# Fitting a minibinder to DNA polymerase III subunit chi

A surface that mixes exposed aromatic rings with aspartates makes two demands on a binder: nonpolar groups have to be covered, while nearby carboxylates need water or polar partners. This site on DNA polymerase III subunit chi, from a Gammaproteobacteria bacterium, posed that problem for a 67-residue helical minibinder.

Target sequence: MNQDRKPRIDFYKLRNQSRSGIELFCCQLADKVVKMDKPVFVLTHDAVQSRQLDDFMWTFNDSSFVPHDIQDNDDNADTPVIIGHDIPERSRYLLINLTDMMPARLYGFERVAEIINDEPAVLHRGRQRYSNYRNDAYPLHYHEINP

Starting binder: MKKFDKILLKQYNRLLDKFENTDDPEEKRKLAEKLYKIASALHNSDTPSDKFTFLYNGAKYLLKKTQ

Here is the predicted structure of the unmutated complex.
């Protein structure tokens, strides 16, 4: 019998205040997970954010390439990283949440990555999500990321 | 052919189609850069192929043409 388990939630606290710092960490994390042969979904707020991240992921590392695509494109179900603003019906190993809200659906993912930094609004909204995950008894881990 | 090679070839063909159907010089330049990055990844794969070498040389030409 297949049972839905609560994913492990990992919060990554960065010591910067820039959106590009969050995007860079997202790309680095996705690259690491793809190298483990695990598929990733990156959740964005909307199509504009998805396109911005897609463009950034093409160029974030001169010595590395992370195969990725935008959710709306055709015939990309096997692409290791999918970026989109609608959680797909078929879950992947890792969900990276780049929104400021709780993901609409968590079941089916094995892990969820939350990325926050020192930007006050990001930190405040991130702490709200952390409390929500704790109150809903998700397995919760917190990581301080130093430069 | 490896699984990632098949994924990259599909993406290459879609982007090449966009390249051929866009008139905006800046968009063509961006597409040529993406095509070159994909073709370079295929060319450096552990599965050498005359096909991948052909794609690589073609992508280099497109990149130069759009600079």
């Amino acid at each position: 019998m297949n049972q839905d388990r609560k994913p492990r939630i990992d919060f990554y606290k960065l010591r910067n205040q820039s959106r590009s710092g969050i995007e860079l960490f997202c790309c680095q994390l996705a690259d690491k997970v793809v190298k483990m042969d695990k598929p990733v979904f990156v959740l964005t707020h909307d199509a504009v954010q998805s396109r911005q991240l897609d463009d950034f992921m093409w160029t974030f590392n001169d010595s590395s390439f992370v195969p990725h695509d935008i959710q709306d494109n055709d015939d990309n179900a096997d692409t290791p990283v999918i970026i989109g603003h609608d959680i797909p019906e078929r879950s992947r190993y890792l969900l990276i949440n780049l929104t400021d809200m709780m993901p609409a659906r968590l079941y089916g993912f094995e892990r969820v990555a939350e990325i926050i930094n020192d930007e006050p609004a990001v930190l405040h909204r991130g702490r709200q999500r952390y409390s929500n995950y704790r109150n809903d008894a998700y397995p919760l881990h917190y990581h301080e990321i130093n430069p | 052919m490896k699984k990632f090679d098949k994924i990259l070839l599909k993406q290459y063909n879609r982007l090449l189609d966009k390249f051929e159907n866009t008139d905006d010089p800046e968009e063509k330049r961006k597409l040529a850069e993406k095509l070159y990055k994909i073709a370079s990844a295929l060319h450096n794969s552990d599965t050498p192929s005359d096909k991948f070498t052909f794609l690589y040389n073609g992508a280099k030409y497109l990149l130069k043409k759009t600079q």

All structures and binding outcomes here came from computed predictions, and none was measured. Every mutation was in the binder, and each step was compared with the parent, the best design up to then.

## Step 1: Glu33 to Lys, Ile38 to Lys, Pro48 to Arg

Ile38, in the binder's second helix, rested on target Trp58, while nearby Glu33 and loop residue Pro48 had no lasting contacts. The mutations were predicted to destabilize the complex, and no reliable pose emerged. A charge against the indole ring was a plausible cause, though not separately tested.

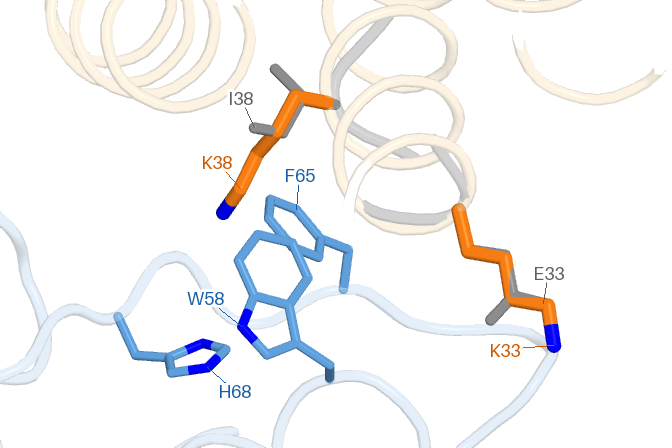
Ile38 to Lys and Glu33 to Lys overlaid on the parent's pose near target Trp58, Phe65 and His68, with old side chains gray, new ones orange and target residues blue. In every panel, a dashed line is a polar contact in that particular model; the text counts only contacts that most of the models share.

## Step 2: Lys10 to Ser, Lys34 to Tyr

Lys10, in the first helix, formed a salt bridge with target Asp75; Lys34 paired with target Asp55 and lay against Trp58. Replacing both was predicted to be damaging. The binder's placement became uncertain, perhaps because two charges complementing this acidic surface disappeared together.

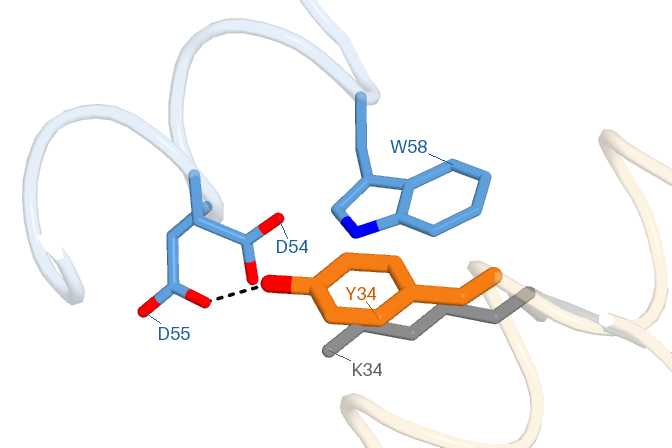
Lys34 to Tyr beside target Asp54, Asp55 and Trp58.

## Step 3: Ile7 to Leu

Ile7, in the first helix, contacted target loop residues Asp78 and Thr79. Even this isomeric swap was predicted to destabilize the complex. Without a dependable pose, contacts could not explain why, but the loop may suit isoleucine's branching near the backbone.

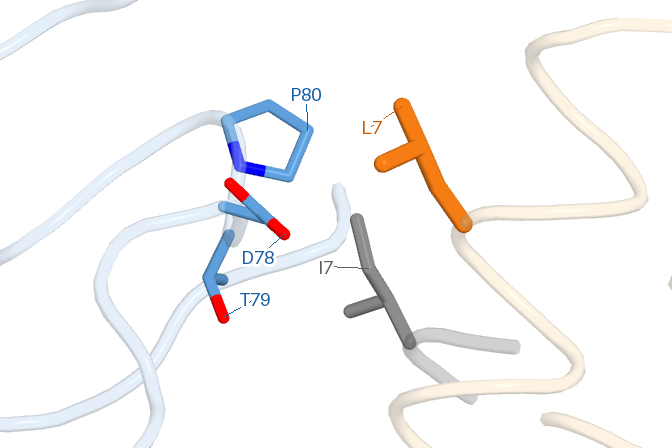
Ile7 to Leu near target Asp78, Thr79 and Pro80.

## Step 4: Ile7 to Lys, Ala41 to Gly

Ile7 lay against the same loop, and Ala41, in the second helix, grazed target Phe65. The pair was predicted to be damaging and left the docking unresolved. Lysine may have fitted poorly despite the nearby aspartates, or glycine may have loosened the helix.

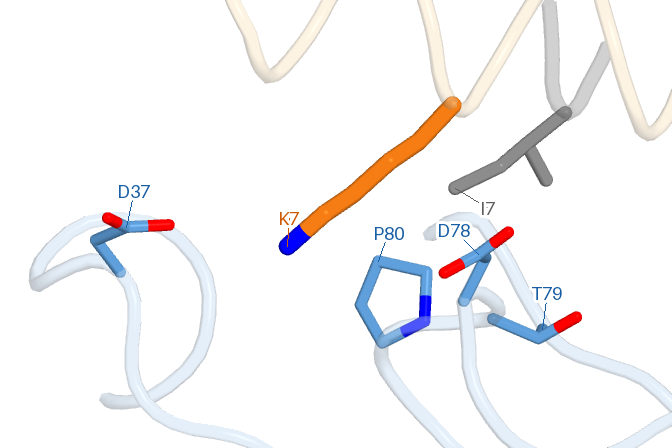
Ile7 to Lys among target Asp37, Asp78, Thr79 and Pro80.

## Step 5: Gln11 to Glu, Lys34 to Leu

Gln11, in the first helix, touched target Trp58 and hydrogen-bonded to the backbone of His68, while Lys34 bridged to Asp55. Together the mutations were predicted to destabilize the complex. No trustworthy arrangement was found; adding an acid and removing a base probably suited this negative surface poorly.

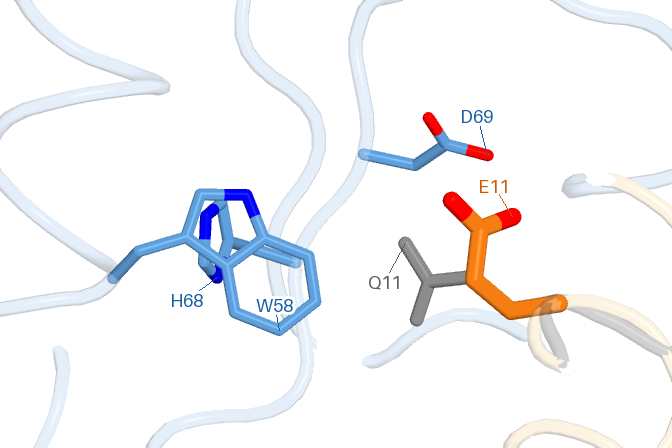
Gln11 to Glu overlaid on the parent's pose near target Trp58, His68 and Asp69.

## Step 6: Gln11 to Met

Here Gln11, with its contacts to target Trp58 and His68, was replaced alone. Methionine was predicted to be advantageous, and the variant became the parent. Met11 gave up the hydrogen bond but reached target Trp58, Phe65 and Pro67, suggesting that a flexible nonpolar chain suited this cluster better than an amide. Binder Ile38 also gained contact with Phe65, and Ile7 took over Pro80 from Phe4.

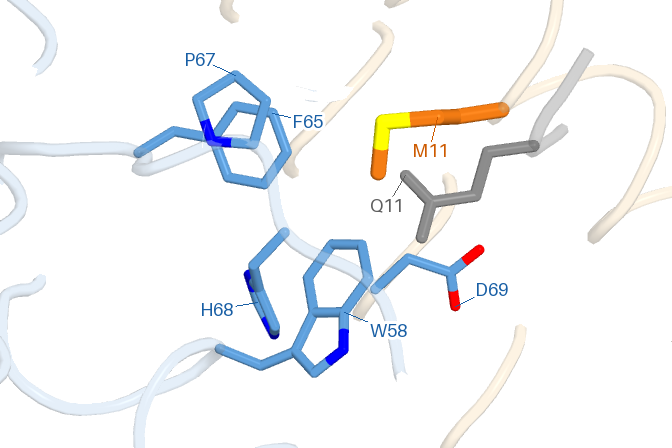
Gln11 to Met among target Trp58, Phe65, Pro67, His68 and Asp69.

## Step 7: Lys10 to Arg, Arg14 to Trp, Lys34 to Tyr

Lys10 engaged both the side chain and backbone of target Asp75, Arg14 paired with Asp69, and Lys34 now only leaned on Trp58. The combination was predicted to be severely damaging, with no credible pose. Bulky aromatics in place of two cations may have crowded the interface and weakened its charge complementarity.

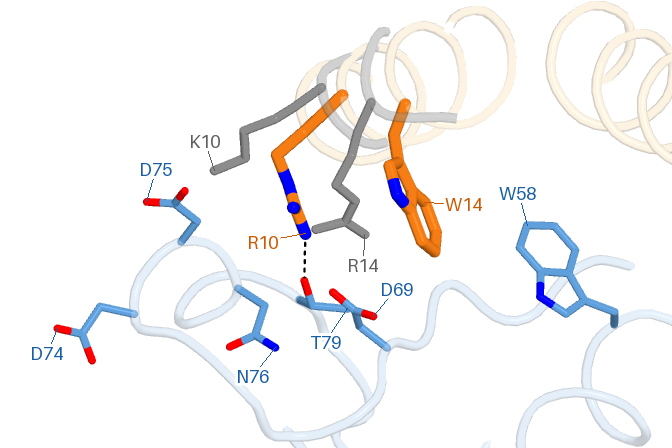
Lys10 to Arg and Arg14 to Trp near target Trp58, Asp69, Asp74 and Asp75.

## Step 8: Phe4 to Leu, Lys10 to Leu, Met11 to Leu

Phe4 sat on target Pro67, Lys10 held Asp75, and Met11 spanned the nonpolar cluster. Three leucines were predicted to be tolerated, with no clear gain, so the parent stayed. Leu4 and Leu10 only brushed the target, and Leu11 kept just Trp58. The thinner contacts did not explain the level result.

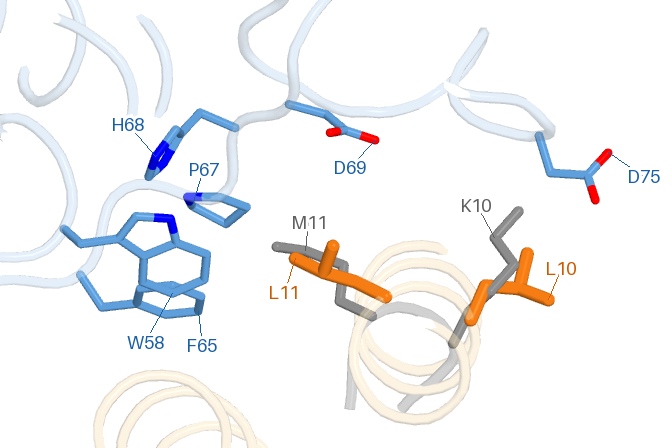
Met11 to Leu and Lys10 to Leu near target Trp58, Phe65, Pro67 and Asp75.

## Step 9: Lys10 to Asn, Ile38 to Val

Lys10 was paired with target Asp75, and Ile38 covered Trp58 and Phe65. Predicted stability was essentially unchanged, and the parent was retained. Val38 kept both rings, whereas Asn10 had no persistent partner, again suggesting that the Asp75 salt bridge was dispensable.

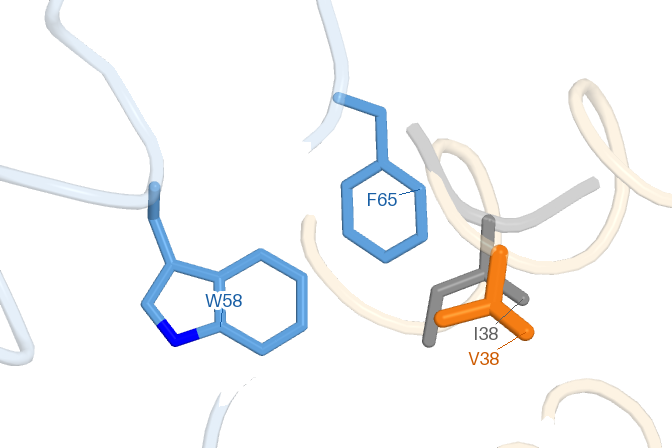
Ile38 to Val against target Trp58 and Phe65.

## Step 10: Phe4 to Val, Lys34 to Val

Phe4 contacted target Pro67, and Lys34 contacted Trp58. The two valines were predicted to destabilize the complex. Val34 still met Trp58, but Val4 lost its hold, and binder Met11 slipped off Pro67. Reduced coverage of the proline, the lost charge or valine's low helix propensity could have contributed.

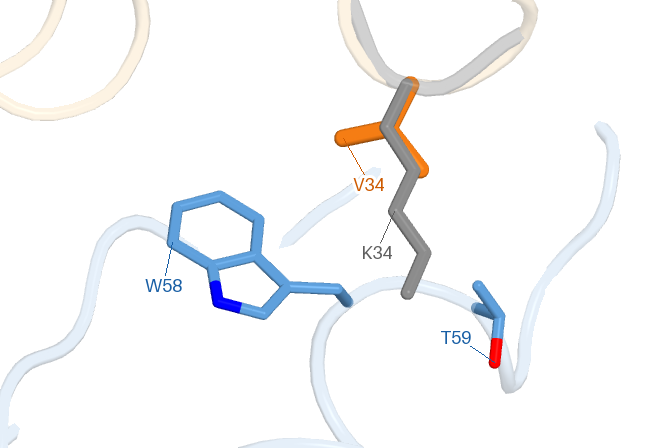
Lys34 to Val near target Trp58 and Thr59, with the parent overlaid on the new pose.

## Step 11: Lys34 to Leu, Lys37 to Arg

Lys34 lay on target Trp58. One helical turn away, Lys37 touched Phe65 and hydrogen-bonded to the backbone of Trp58, Asn61 and Ser64. A large destabilization was predicted, and the binder had no well-defined position. Arginine's flat guanidinium may not fit where a compact ammonium group did, although Leu34 could also have been responsible.

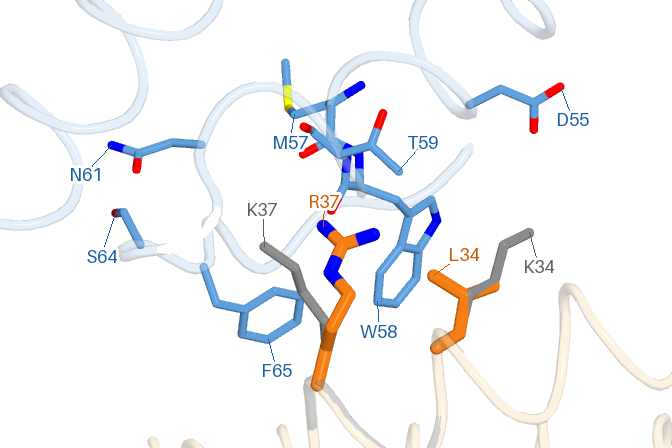
Lys37 to Arg and Lys34 to Leu overlaid on the parent's pose near target Asp55, Trp58, Asn61, Ser64 and Phe65.

## Step 12: Ile38 to Val

Ile38, resting on target Trp58 and Phe65, was shortened on its own. This was predicted to be tolerated but no better, leaving the parent in place. Valine reached both rings, so the extra carbon seemed unnecessary. Binder Lys10 lost its backbone hydrogen bond to Asp75 without evident cost.

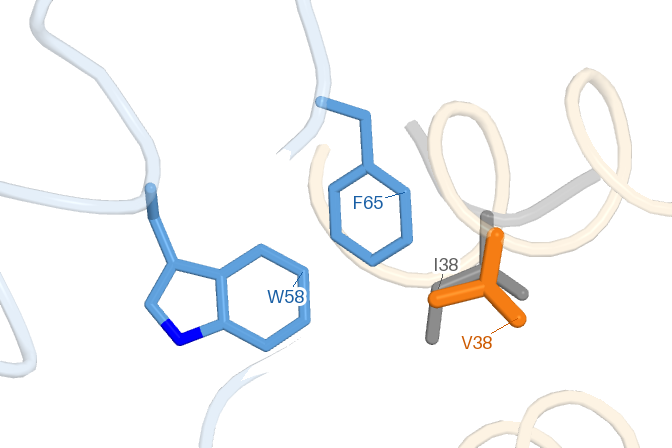
Ile38 to Val beside target Trp58 and Phe65.

## Step 13: Lys6 to Arg, Lys34 to Arg, Ile38 to Val

Lys6, in the first helix, had no regular partner; Lys34 touched target Trp58, and Ile38 touched both aromatics. These mutations were predicted to stabilize the complex greatly, and all three were carried forward. Arg34 formed a salt bridge with target Asp55 while lying on Trp58. Since Arg6 made no stable contact and Val38 alone had been neutral, Arg34 was the likeliest contributor, though it was never isolated.

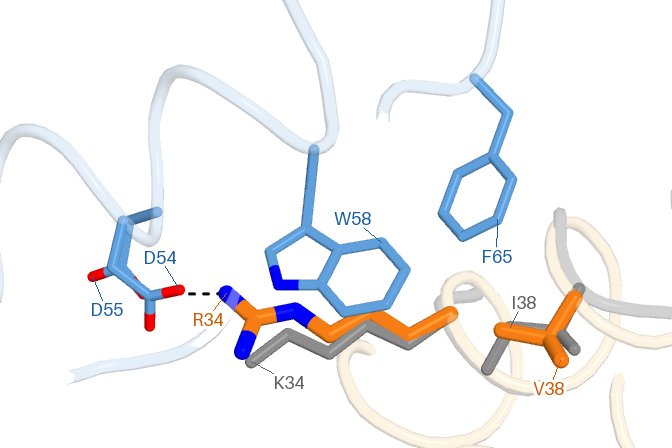
Lys34 to Arg and Ile38 to Val near target Asp54, Asp55, Trp58 and Phe65.

## Step 14: Arg34 to Ser, Lys37 to Met

Arg34 linked target Asp55 and Trp58, and Lys37 donated hydrogen bonds to the adjoining backbone. Their replacement was predicted to be highly damaging. The binder shifted, with Ser34 bonding to the Trp58 backbone and Met37 lying on target Ser63, Ser64 and Phe65. New salt bridges from the first helix apparently could not compensate, and methionine could not supply lysine's hydrogen bonds.

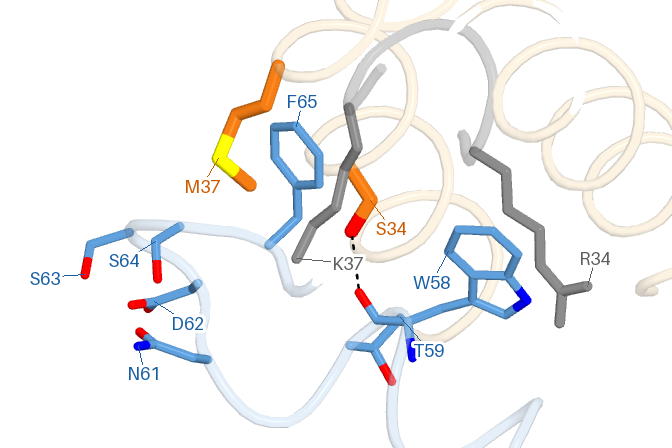
Lys37 to Met and Arg34 to Ser near target Trp58, Asn61, Ser63, Ser64 and Phe65.

## Step 15: Ile7 to Leu, Arg34 to Lys

Ile7 touched target Asp78 and Pro80, while Arg34 held Asp55 and Trp58. This conservative pair was predicted to destabilize the complex. Lys34 kept both partners, Leu7 settled on Thr79 and Pro80, and binder Leu8 lost Pro67. Leu7 had already fared poorly alone, so the loss could not be assigned to lysine.

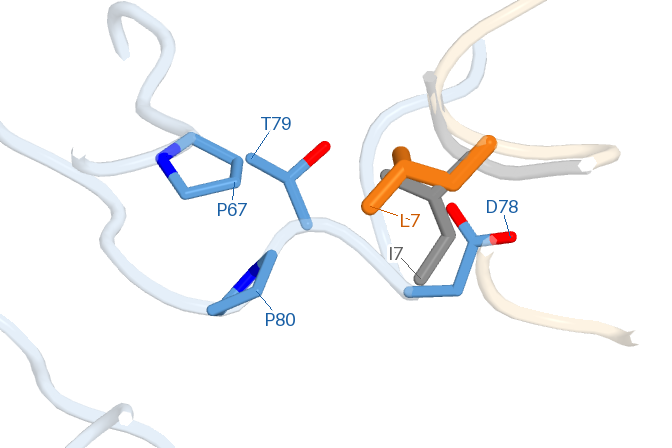
Ile7 to Leu near target Pro67, Asp78, Thr79 and Pro80.

## Step 16: Leu15 to Trp, Arg34 to Lys, Val38 to Phe

All three original residues surrounded target Trp58, with Arg34 also reaching Asp55 and Val38 reaching Phe65. The set was predicted to destabilize the complex sharply. In a shifted pose, Trp15 hydrogen-bonded to target Asp69, Lys34 turned to Asp54 and Asp69, and Phe38 kept both aromatics. Binder Met11 lost Trp58, suggesting that the larger rings had displaced the earlier packing.

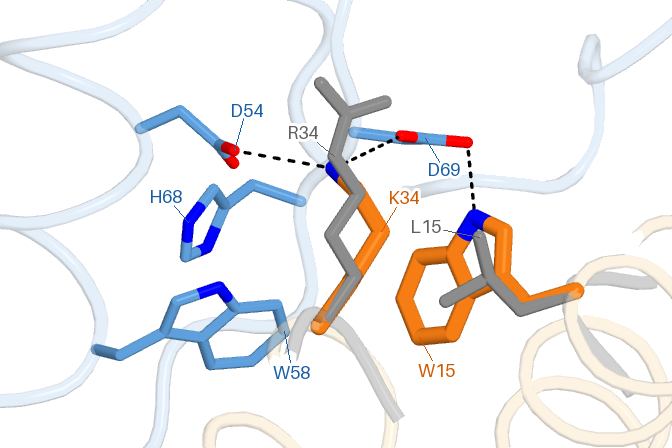
Arg34 to Lys and Leu15 to Trp near target Asp54, Trp58, His68 and Asp69, with the parent overlaid on the new pose.

## Step 17: Lys3 to Glu, Leu8 to Ala

In the first helix, Lys3 touched target Asp78, and Leu8 lay on Phe65 and Pro67. The pair was predicted to be advantageous and was kept. Glu3 sat near the like-charged Asp78 and Ala8 hardly reached Phe65, so their own contacts did not explain the gain. Neighbors may have benefited: binder Phe4 reached Phe65, Arg6 paired with Asp78, and Lys10 regained its backbone bond to Asp75.

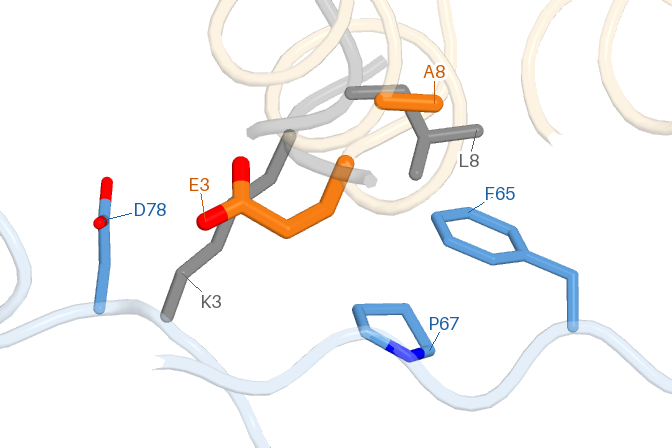
Leu8 to Ala and Lys3 to Glu near target Phe65, Pro67 and Asp78.

## What the predictions favor at this site

The best design came from step 17, carrying Glu3, Arg6, Ala8, Met11, Arg34 and Val38. Its modelled interface was confident, and it was predicted to bind far better than the start.

Final binder: MKEFDRIALKMYNRLLDKFENTDDPEEKRKLAERLYKVASALHNSDTPSDKFTFLYNGAKYLLKKTQ

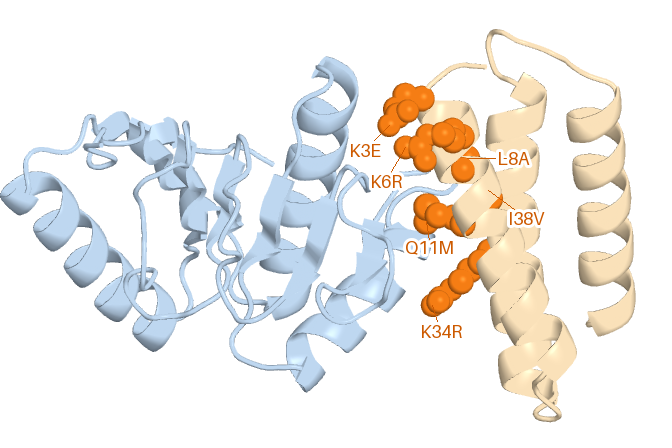
The final complex, with the target pale blue, the binder pale orange and side chains differing from the start as orange spheres.

The predictions favor a nonpolar core over target Trp58, Phe65 and Pro67, built from binder Phe4, Met11, Leu15 and valine or isoleucine at 38. Methionine at 11 was the one gain isolated to a single mutation. At 7, isoleucine was preferred to leucine.

Around that core, they favor cations: Arg34 between target Asp55 and Trp58, Lys37 against the backbone of Trp58, Asn61 and Ser64, and Arg14 beside Asp69. Arg6 and Lys10 met the acidic loop, although position 10 accepted uncharged residues.

Changes to avoid, judged mostly from combined mutations, include added charge at 11 or 38, large aromatics at 14, 15 or 38, uncharged residues at 34, and replacement of Lys37.